# Side-chain substitutions in a nanobody designed against a Lysobacter DUF7674 protein

The target is a DUF7674 family protein from Lysobacter.

Target sequence: MNYDQAAMELASRVRRRFPEEASRTDLWLEERGSADLPQSGYLWIEAFAGRVTDAVRDRRSANVIELTGFFAVEYREGSAAVQHIIDVAFAENILFGIDADARRWAWPHIATAIRQLYAGIWGVPRP

Starting nanobody (VHH), numbered sequentially along the chain: QVQLQESGGGLVQPGGSLRLSCAASGTIFSISALGWYRQAPGKERELVASILWDGGTGYAESVEGRFTISRDNVKNTLYLQMNSLKPEDTAMYYCRDKVTNSWGQGTQVTVSS

All structures and outcomes described here are computed predictions, and none has been tested in the laboratory.

## CDR3 and neighboring CDR positions

The first candidate carries I31V and V99Y, and ranks worse than the starting design, which remains the baseline. In CDR1, I31 rests against target L37 and P38, whereas the shorter valine keeps no steady contact. In CDR3, Y99 retains the contact with target Y42 and also reaches D4. The lost hydrophobic packing may outweigh this addition, although the two effects are not separated.

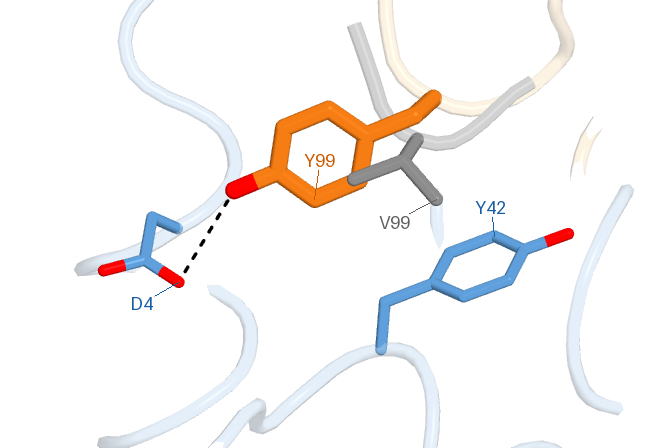
V99Y beside target D4 and Y42, with the old side chain in gray, the new one in orange and target residues in blue. Only one of the repeated predictions is pictured each time, with dashes for its possible hydrogen bonds; only those that persist from model to model count as bonds in the text.

With K98E and N101V, both in CDR3, the nanobody is far less likely to bind, by the model. Baseline K98 forms a salt bridge with target E92, lies against Y42 and V88, and has a backbone hydrogen bond with H84. Binder N101 hydrogen-bonds to target Y3 and touches H84. The candidate cannot be placed reliably, plausibly because glutamate would repel E92 and a valine side chain cannot form hydrogen bonds.

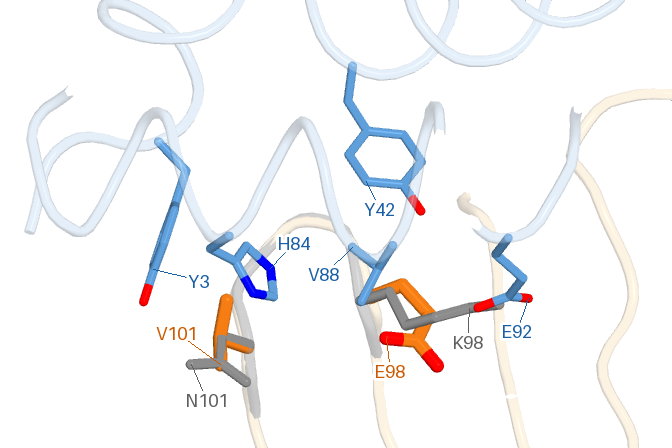
K98E and N101V, superimposed on the baseline pose, with target Y3, Y42, H84, V88 and E92.

Y59P in CDR2, combined with R96H in CDR3, is predicted to weaken binding. Position 59 only grazes target W122 with either side chain, and H96 gives up the arginine's marginal contacts with target H84 and V88. These small differences explain little. Proline might strain the nanobody's own backbone, but that is conjecture.

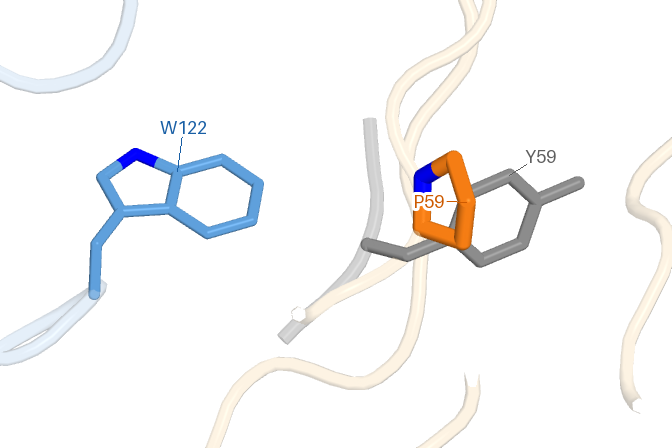
Y59P next to target W122.

The pair S50R and K98G is predicted to destabilize the complex greatly. Both original residues engage target E92, S50 from CDR2 through a hydrogen bond and K98 through its salt bridge. Glycine also removes the long side chain that lies against target Y42 and V88. No reliable pose emerges, suggesting that a positive charge at position 50 does not replace the lysine.

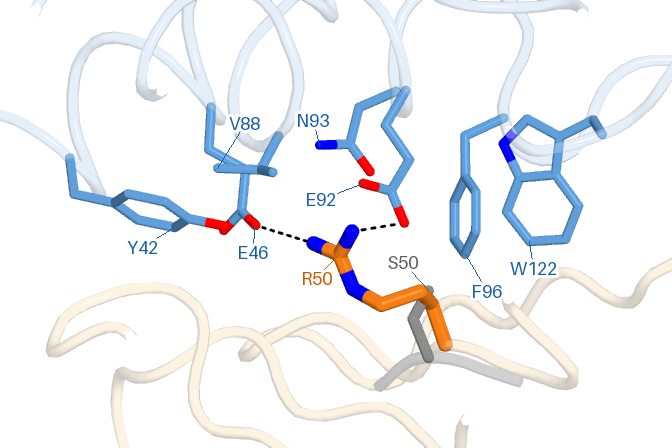
S50R among target residues including E46, E92, N93 and F96.

## Around target Y42 and F96

A candidate with A33G in CDR1 and G56S in CDR2 is predicted to bind better, and becomes the baseline. Without its methyl group, position 33 goes from packing against target Y42 to skimming Y42 and E46. Serine 56 packs against target F96, which glycine hardly reaches. The gain comes despite the loss of a salt bridge between binder D54 and target R32. Either extra room near Y42 or better coverage of F96 could be responsible.

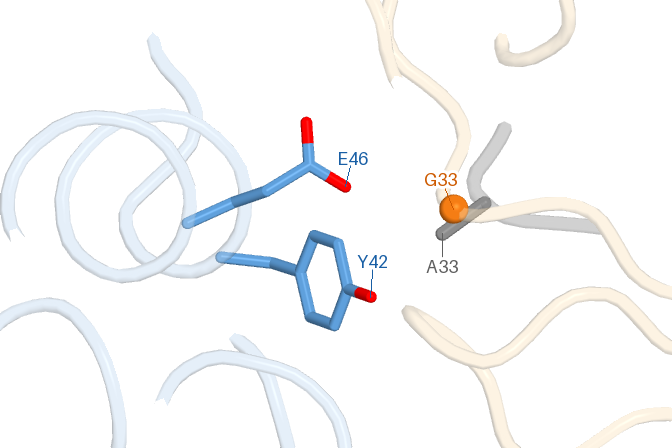
A33G with target Y42 and E46.

Introducing G33F and R96H into this baseline yields a candidate that ranks far worse. The phenylalanine contacts target Y42 and L43, while H96 keeps a faint contact with target H84 and loses the one with V88. Added contact therefore need not help. A large ring at position 33 may crowd the interface, though R96H has now appeared in two unfavorable candidates and may contribute.

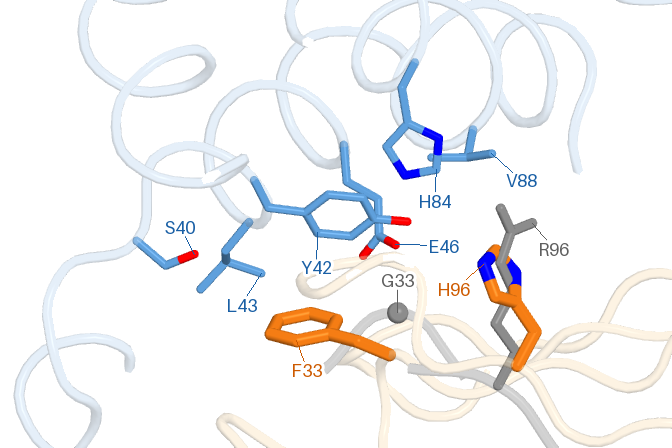
G33F and R96H with target residues including Y42, L43, H84 and V88.

K98L alone is predicted to weaken binding sharply. The nanobody adopts a different pose, in which L98 touches target G69 and has a backbone hydrogen bond with R17. The lysine's contacts with target Y42, H84, V88 and E92 are all gone. Leucine offers a hydrocarbon surface but no charge, so the result suggests that lysine's reach and its pairing with E92 help hold the nanobody at the original site.

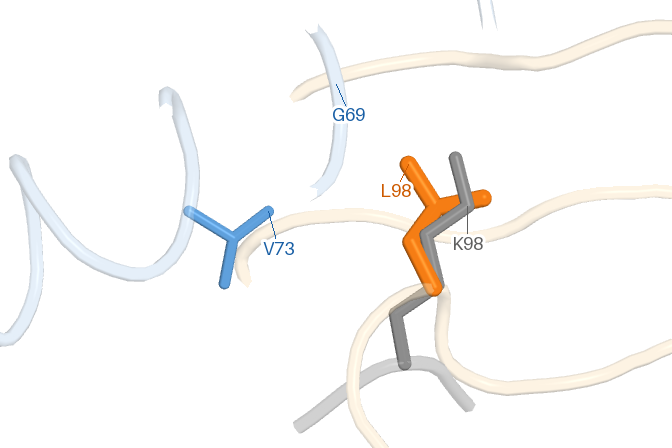
K98L near target G69 and V73, with the baseline nanobody superimposed on the candidate's pose.

Together, G58A in CDR2 and T100I in CDR3 are predicted to stabilize the complex, and both are carried forward. Alanine 58 packs against target F96 and W122, two aromatic residues that glycine only brushes. Position 100 remains at the margin of target Y3. A methyl group filling space beside the rings is the more visible explanation, but neither substitution is tested alone.

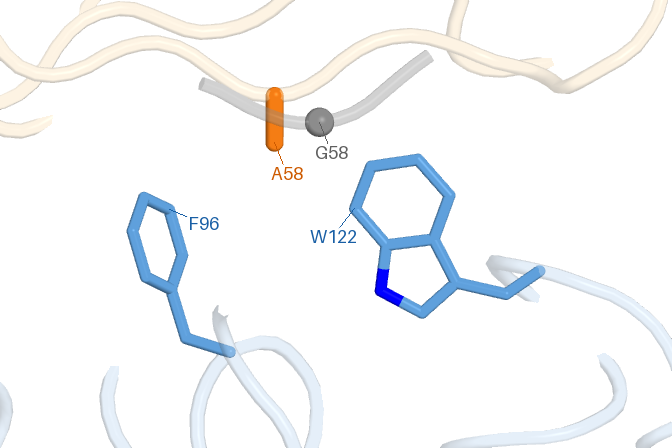
G58A beside target F96 and W122.

The candidate bearing I31L and Y59M is predicted to bind much worse. Leucine 31 keeps target L37 but loses P38, and neighboring binder S32 loses a hydrogen bond to target E46. Methionine 59, like the tyrosine, scarcely meets target W122. Since leucine and isoleucine are the same size, branching may matter at position 31, although an effect of Y59M cannot be excluded.

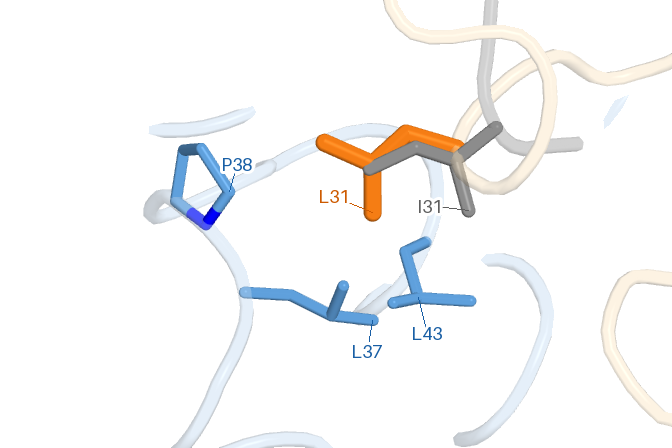
I31L with target L37, P38 and L43.

The single substitution V99R is predicted to strengthen binding, and joins the baseline. Arginine preserves the packing against target Y42 and adds a salt bridge with D4, probably because it combines a long aliphatic stem with a charged tip. Elsewhere, binder I31 gains contacts with target S40 and L43, including a backbone hydrogen bond with S40. Binder L47 loses contact with target E92, and binder S32 loses its hydrogen bond to E46, so neither interaction appears essential.

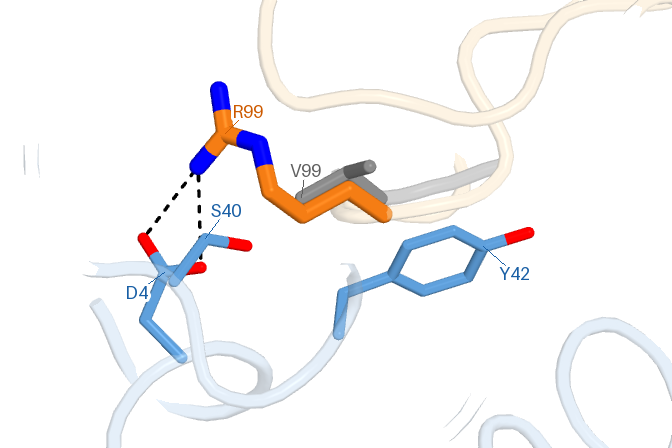
V99R with target D4, S40 and Y42.

## CDR1, CDR2 and the flanks of the site

When D54Y accompanies K98V, the model finds binding far less likely. In the baseline, CDR2 residue D54 lies against target W28, and K98 still pairs with target E92. The candidate has no dependable pose from which to read new contacts. The outcome matches the other replacements of K98 and so reveals little about tyrosine at position 54.

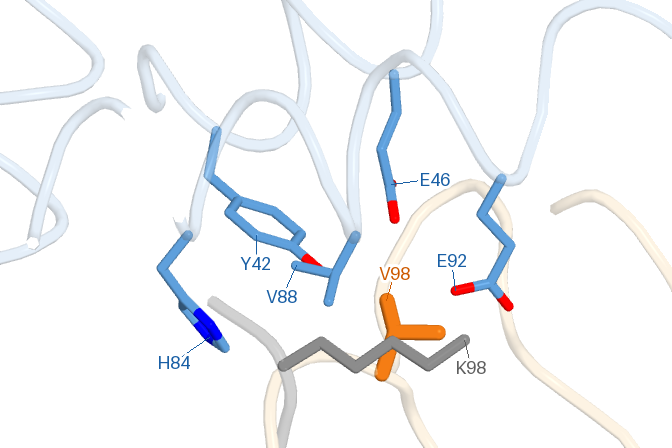
K98V with target Y42, E46, H84, V88 and E92.

I31S with S56Y ranks far worse, and the model again cannot settle on a placement. Baseline I31 now touches target L37, P38, S40 and L43, a largely nonpolar patch that a small polar serine would probably cover poorly. At position 56, tyrosine may be too bulky for the spot where serine meets target F96. Either change could account for the drop.

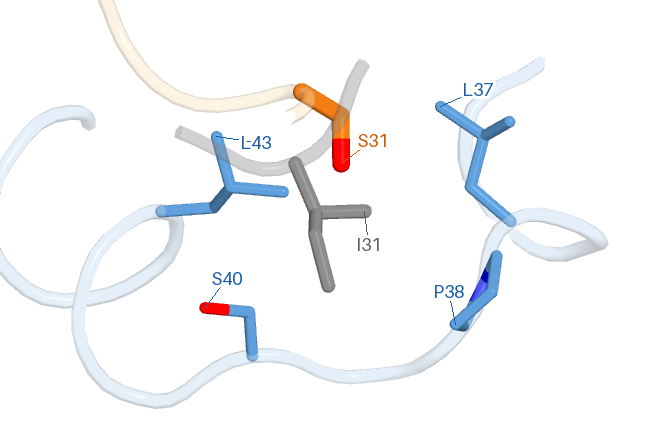
I31S with target L37, P38, S40 and L43.

Combining S30G in CDR1 with Y59H is predicted to destabilize the complex. Glycine loses the serine's glancing contact with target L37, and histidine stays on the fringe of W122. Adjacent binder I31 also loses its backbone hydrogen bond with target S40 and its contact with L43. A more flexible CDR1 may seat I31 less well, though the role of Y59H is unresolved.

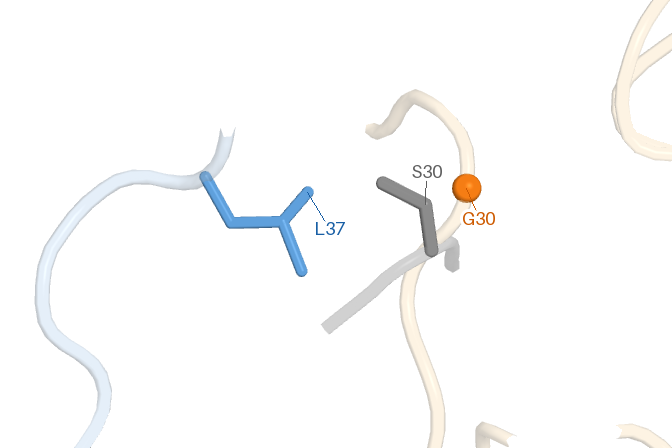
S30G beside target L37.

A large weakening of binding is predicted for S32F with A58N. In CDR1, F32 packs against target L43, where the serine only skims Y42, and N58 keeps the alanine's contacts with target F96 and W122. Binder W53 gains a hydrogen bond to the backbone of target R32, but binder I31 loses its hold on P38 and S40. The new ring may displace CDR1, and a polar amide may suit the aromatic patch less well than a methyl group.

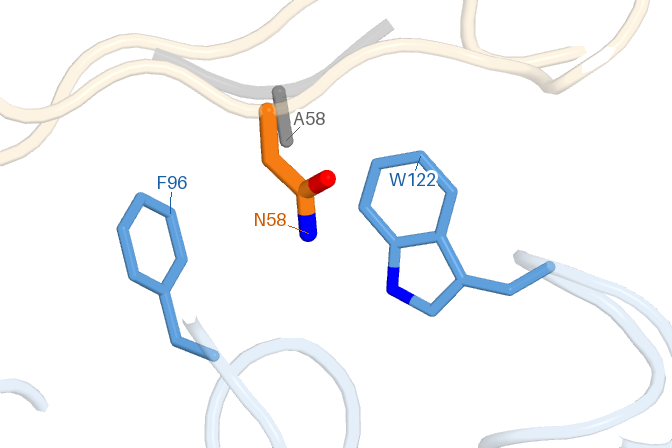
A58N with target F96 and W122.

## Around target D4, E46 and E92

The candidate with S50R and R99E is predicted to bind far worse. Arginine 50 replaces the serine's hydrogen bond to target E92 with a salt bridge, hydrogen-bonds to N93 and touches F96. Glutamate 99 keeps target Y42 and hydrogen-bonds to S40, but the salt bridge with D4 disappears, and binder I31 loses target S40 and L43. Charge reversal near D4 is a plausible cause. Whether R50 helps or harms is unclear, despite its added contacts.

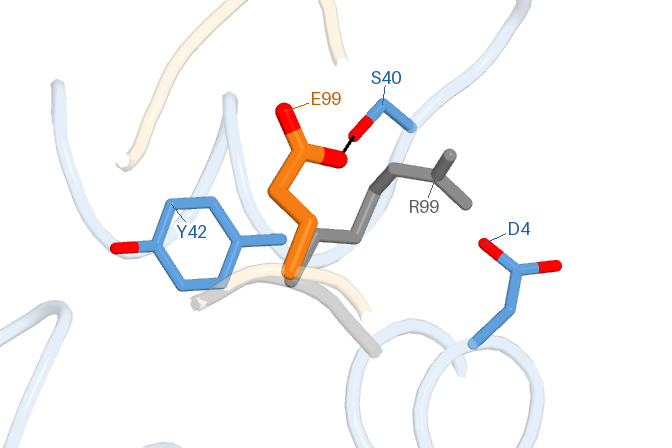
R99E with target D4, S40 and Y42.

Two CDR2 substitutions, S50V and L52V, are predicted to destabilize the complex severely. Valine 50 touches target W122 but has no hydroxyl to offer E92. Valine 52 maintains the leucine's contact with target E46 and also meets F96. Depriving the E92 carboxylate of a polar partner may cost more than the new packing returns, although the shorter side chain at position 52 could share responsibility.

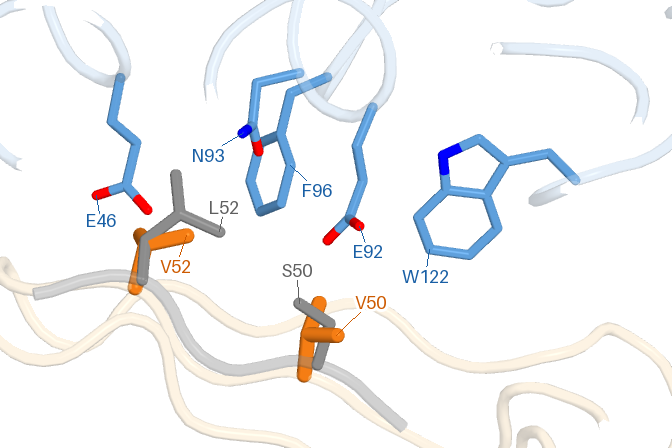
S50V and L52V with target E46, E92, N93, F96 and W122.

On its own, R99F ranks far worse than the baseline. Phenylalanine touches both target D4 and Y42 but cannot form the salt bridge. Backbone hydrogen bonds from binder I31 to target S40 and from binder W53 to target E46 are also lost, as is the contact of binder D54 with W28. Taken with the valine, tyrosine and glutamate variants, this suggests that position 99 benefits from positive charge more than from bulk.

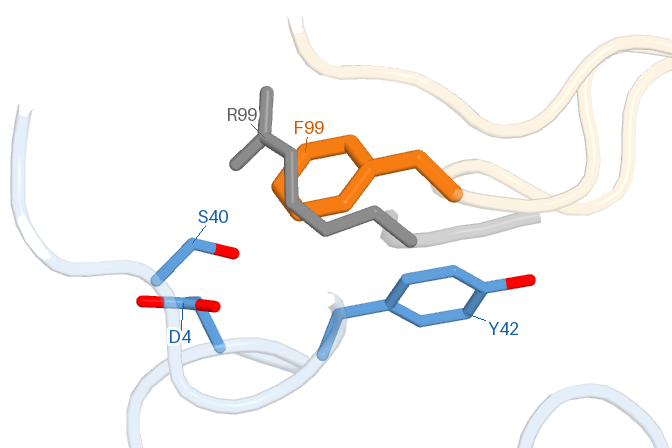
R99F with target D4, S40 and Y42.

L52D, also a lone substitution, makes the nanobody much less likely to bind, by the model. Leucine packs against target E46, whereas aspartate places a negative charge close to that glutamate. Binder W53 loses its backbone hydrogen bond with E46, and binder I31 loses its hydrogen bond with target S40 and its contact with L43. Repulsion between the carboxylates probably disturbs both CDR2 and CDR1.

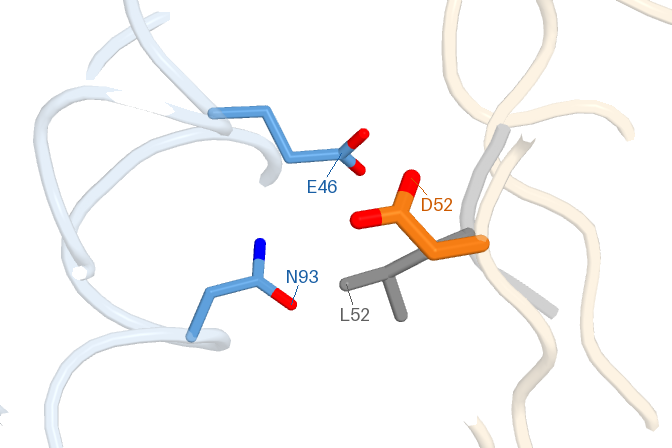
L52D beside target E46 and N93.

I31M paired with W53E is predicted to weaken binding greatly, and no trustworthy pose is obtained. Baseline W53 in CDR2 spreads across target W28, L29, R32, L37 and L43, sharing the last two with binder I31. Glutamate would exchange this broad aromatic surface for a negative charge in the vicinity of target E46. That seems the larger disruption, but methionine also alters the shape at position 31.

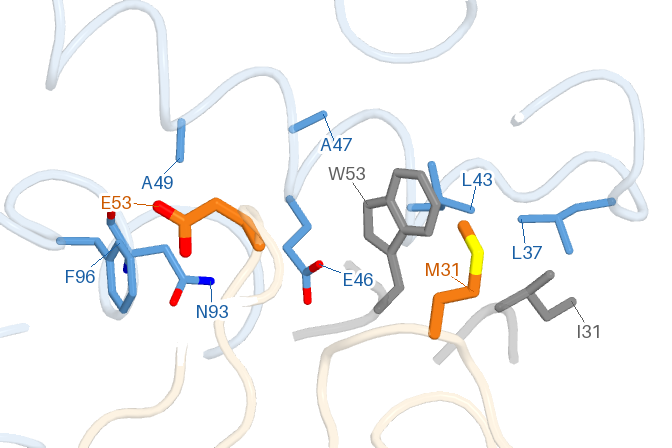
W53E and I31M, superimposed on the baseline pose, with target residues including L37, L43, E46 and F96.

## The interface as a whole

The best design carries A33G, G56S, G58A, V99R and T100I. It ranks far better than the starting nanobody, and its interface is predicted with confidence.

Final sequence: QVQLQESGGGLVQPGGSLRLSCAASGTIFSISGLGWYRQAPGKERELVASILWDGSTAYAESVEGRFTISRDNVKNTLYLQMNSLKPEDTAMYYCRDKRINSWGQGTQVTVSS

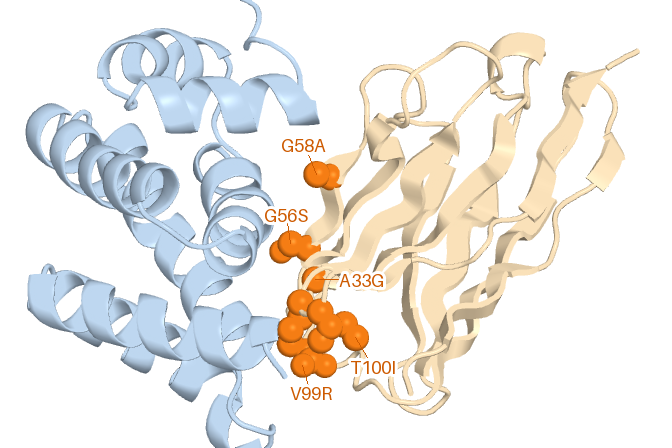
The final complex, with the target in pale blue, the nanobody in pale orange and side chains that differ from the start as orange spheres.

The predictions favor a binder that complements the target's acidic residues. The clearest evidence comes from single substitutions, which support lysine at 98 for target E92, arginine at 99 for D4, and leucine over aspartate at 52 beside E46. Both basic side chains also pack against target Y42. Paired substitutions lend weaker support to keeping the hydrogen bonds from binder S50 to target E92 and from binder N101 to target Y3.

For the nonpolar surfaces, the favored design uses isoleucine at 31 against target L37, P38 and L43, and tryptophan at 53 across the adjoining patch. It has small residues elsewhere: glycine at 33 near target Y42, serine at 56 against F96, and alanine at 58 against F96 and W122. These preferences all rest on paired substitutions and are less certain.

The predictions argue against replacing K98, removing the positive charge at 99 or placing an acid at 52. More tentatively, they disfavor an acid at 53, large rings at 32, 33 or 56, and changes to binder I31, Y59 or R96, even though the last two make little contact with the target. Extra contacts are a poor guide when they come at the expense of well-matched charge and shape.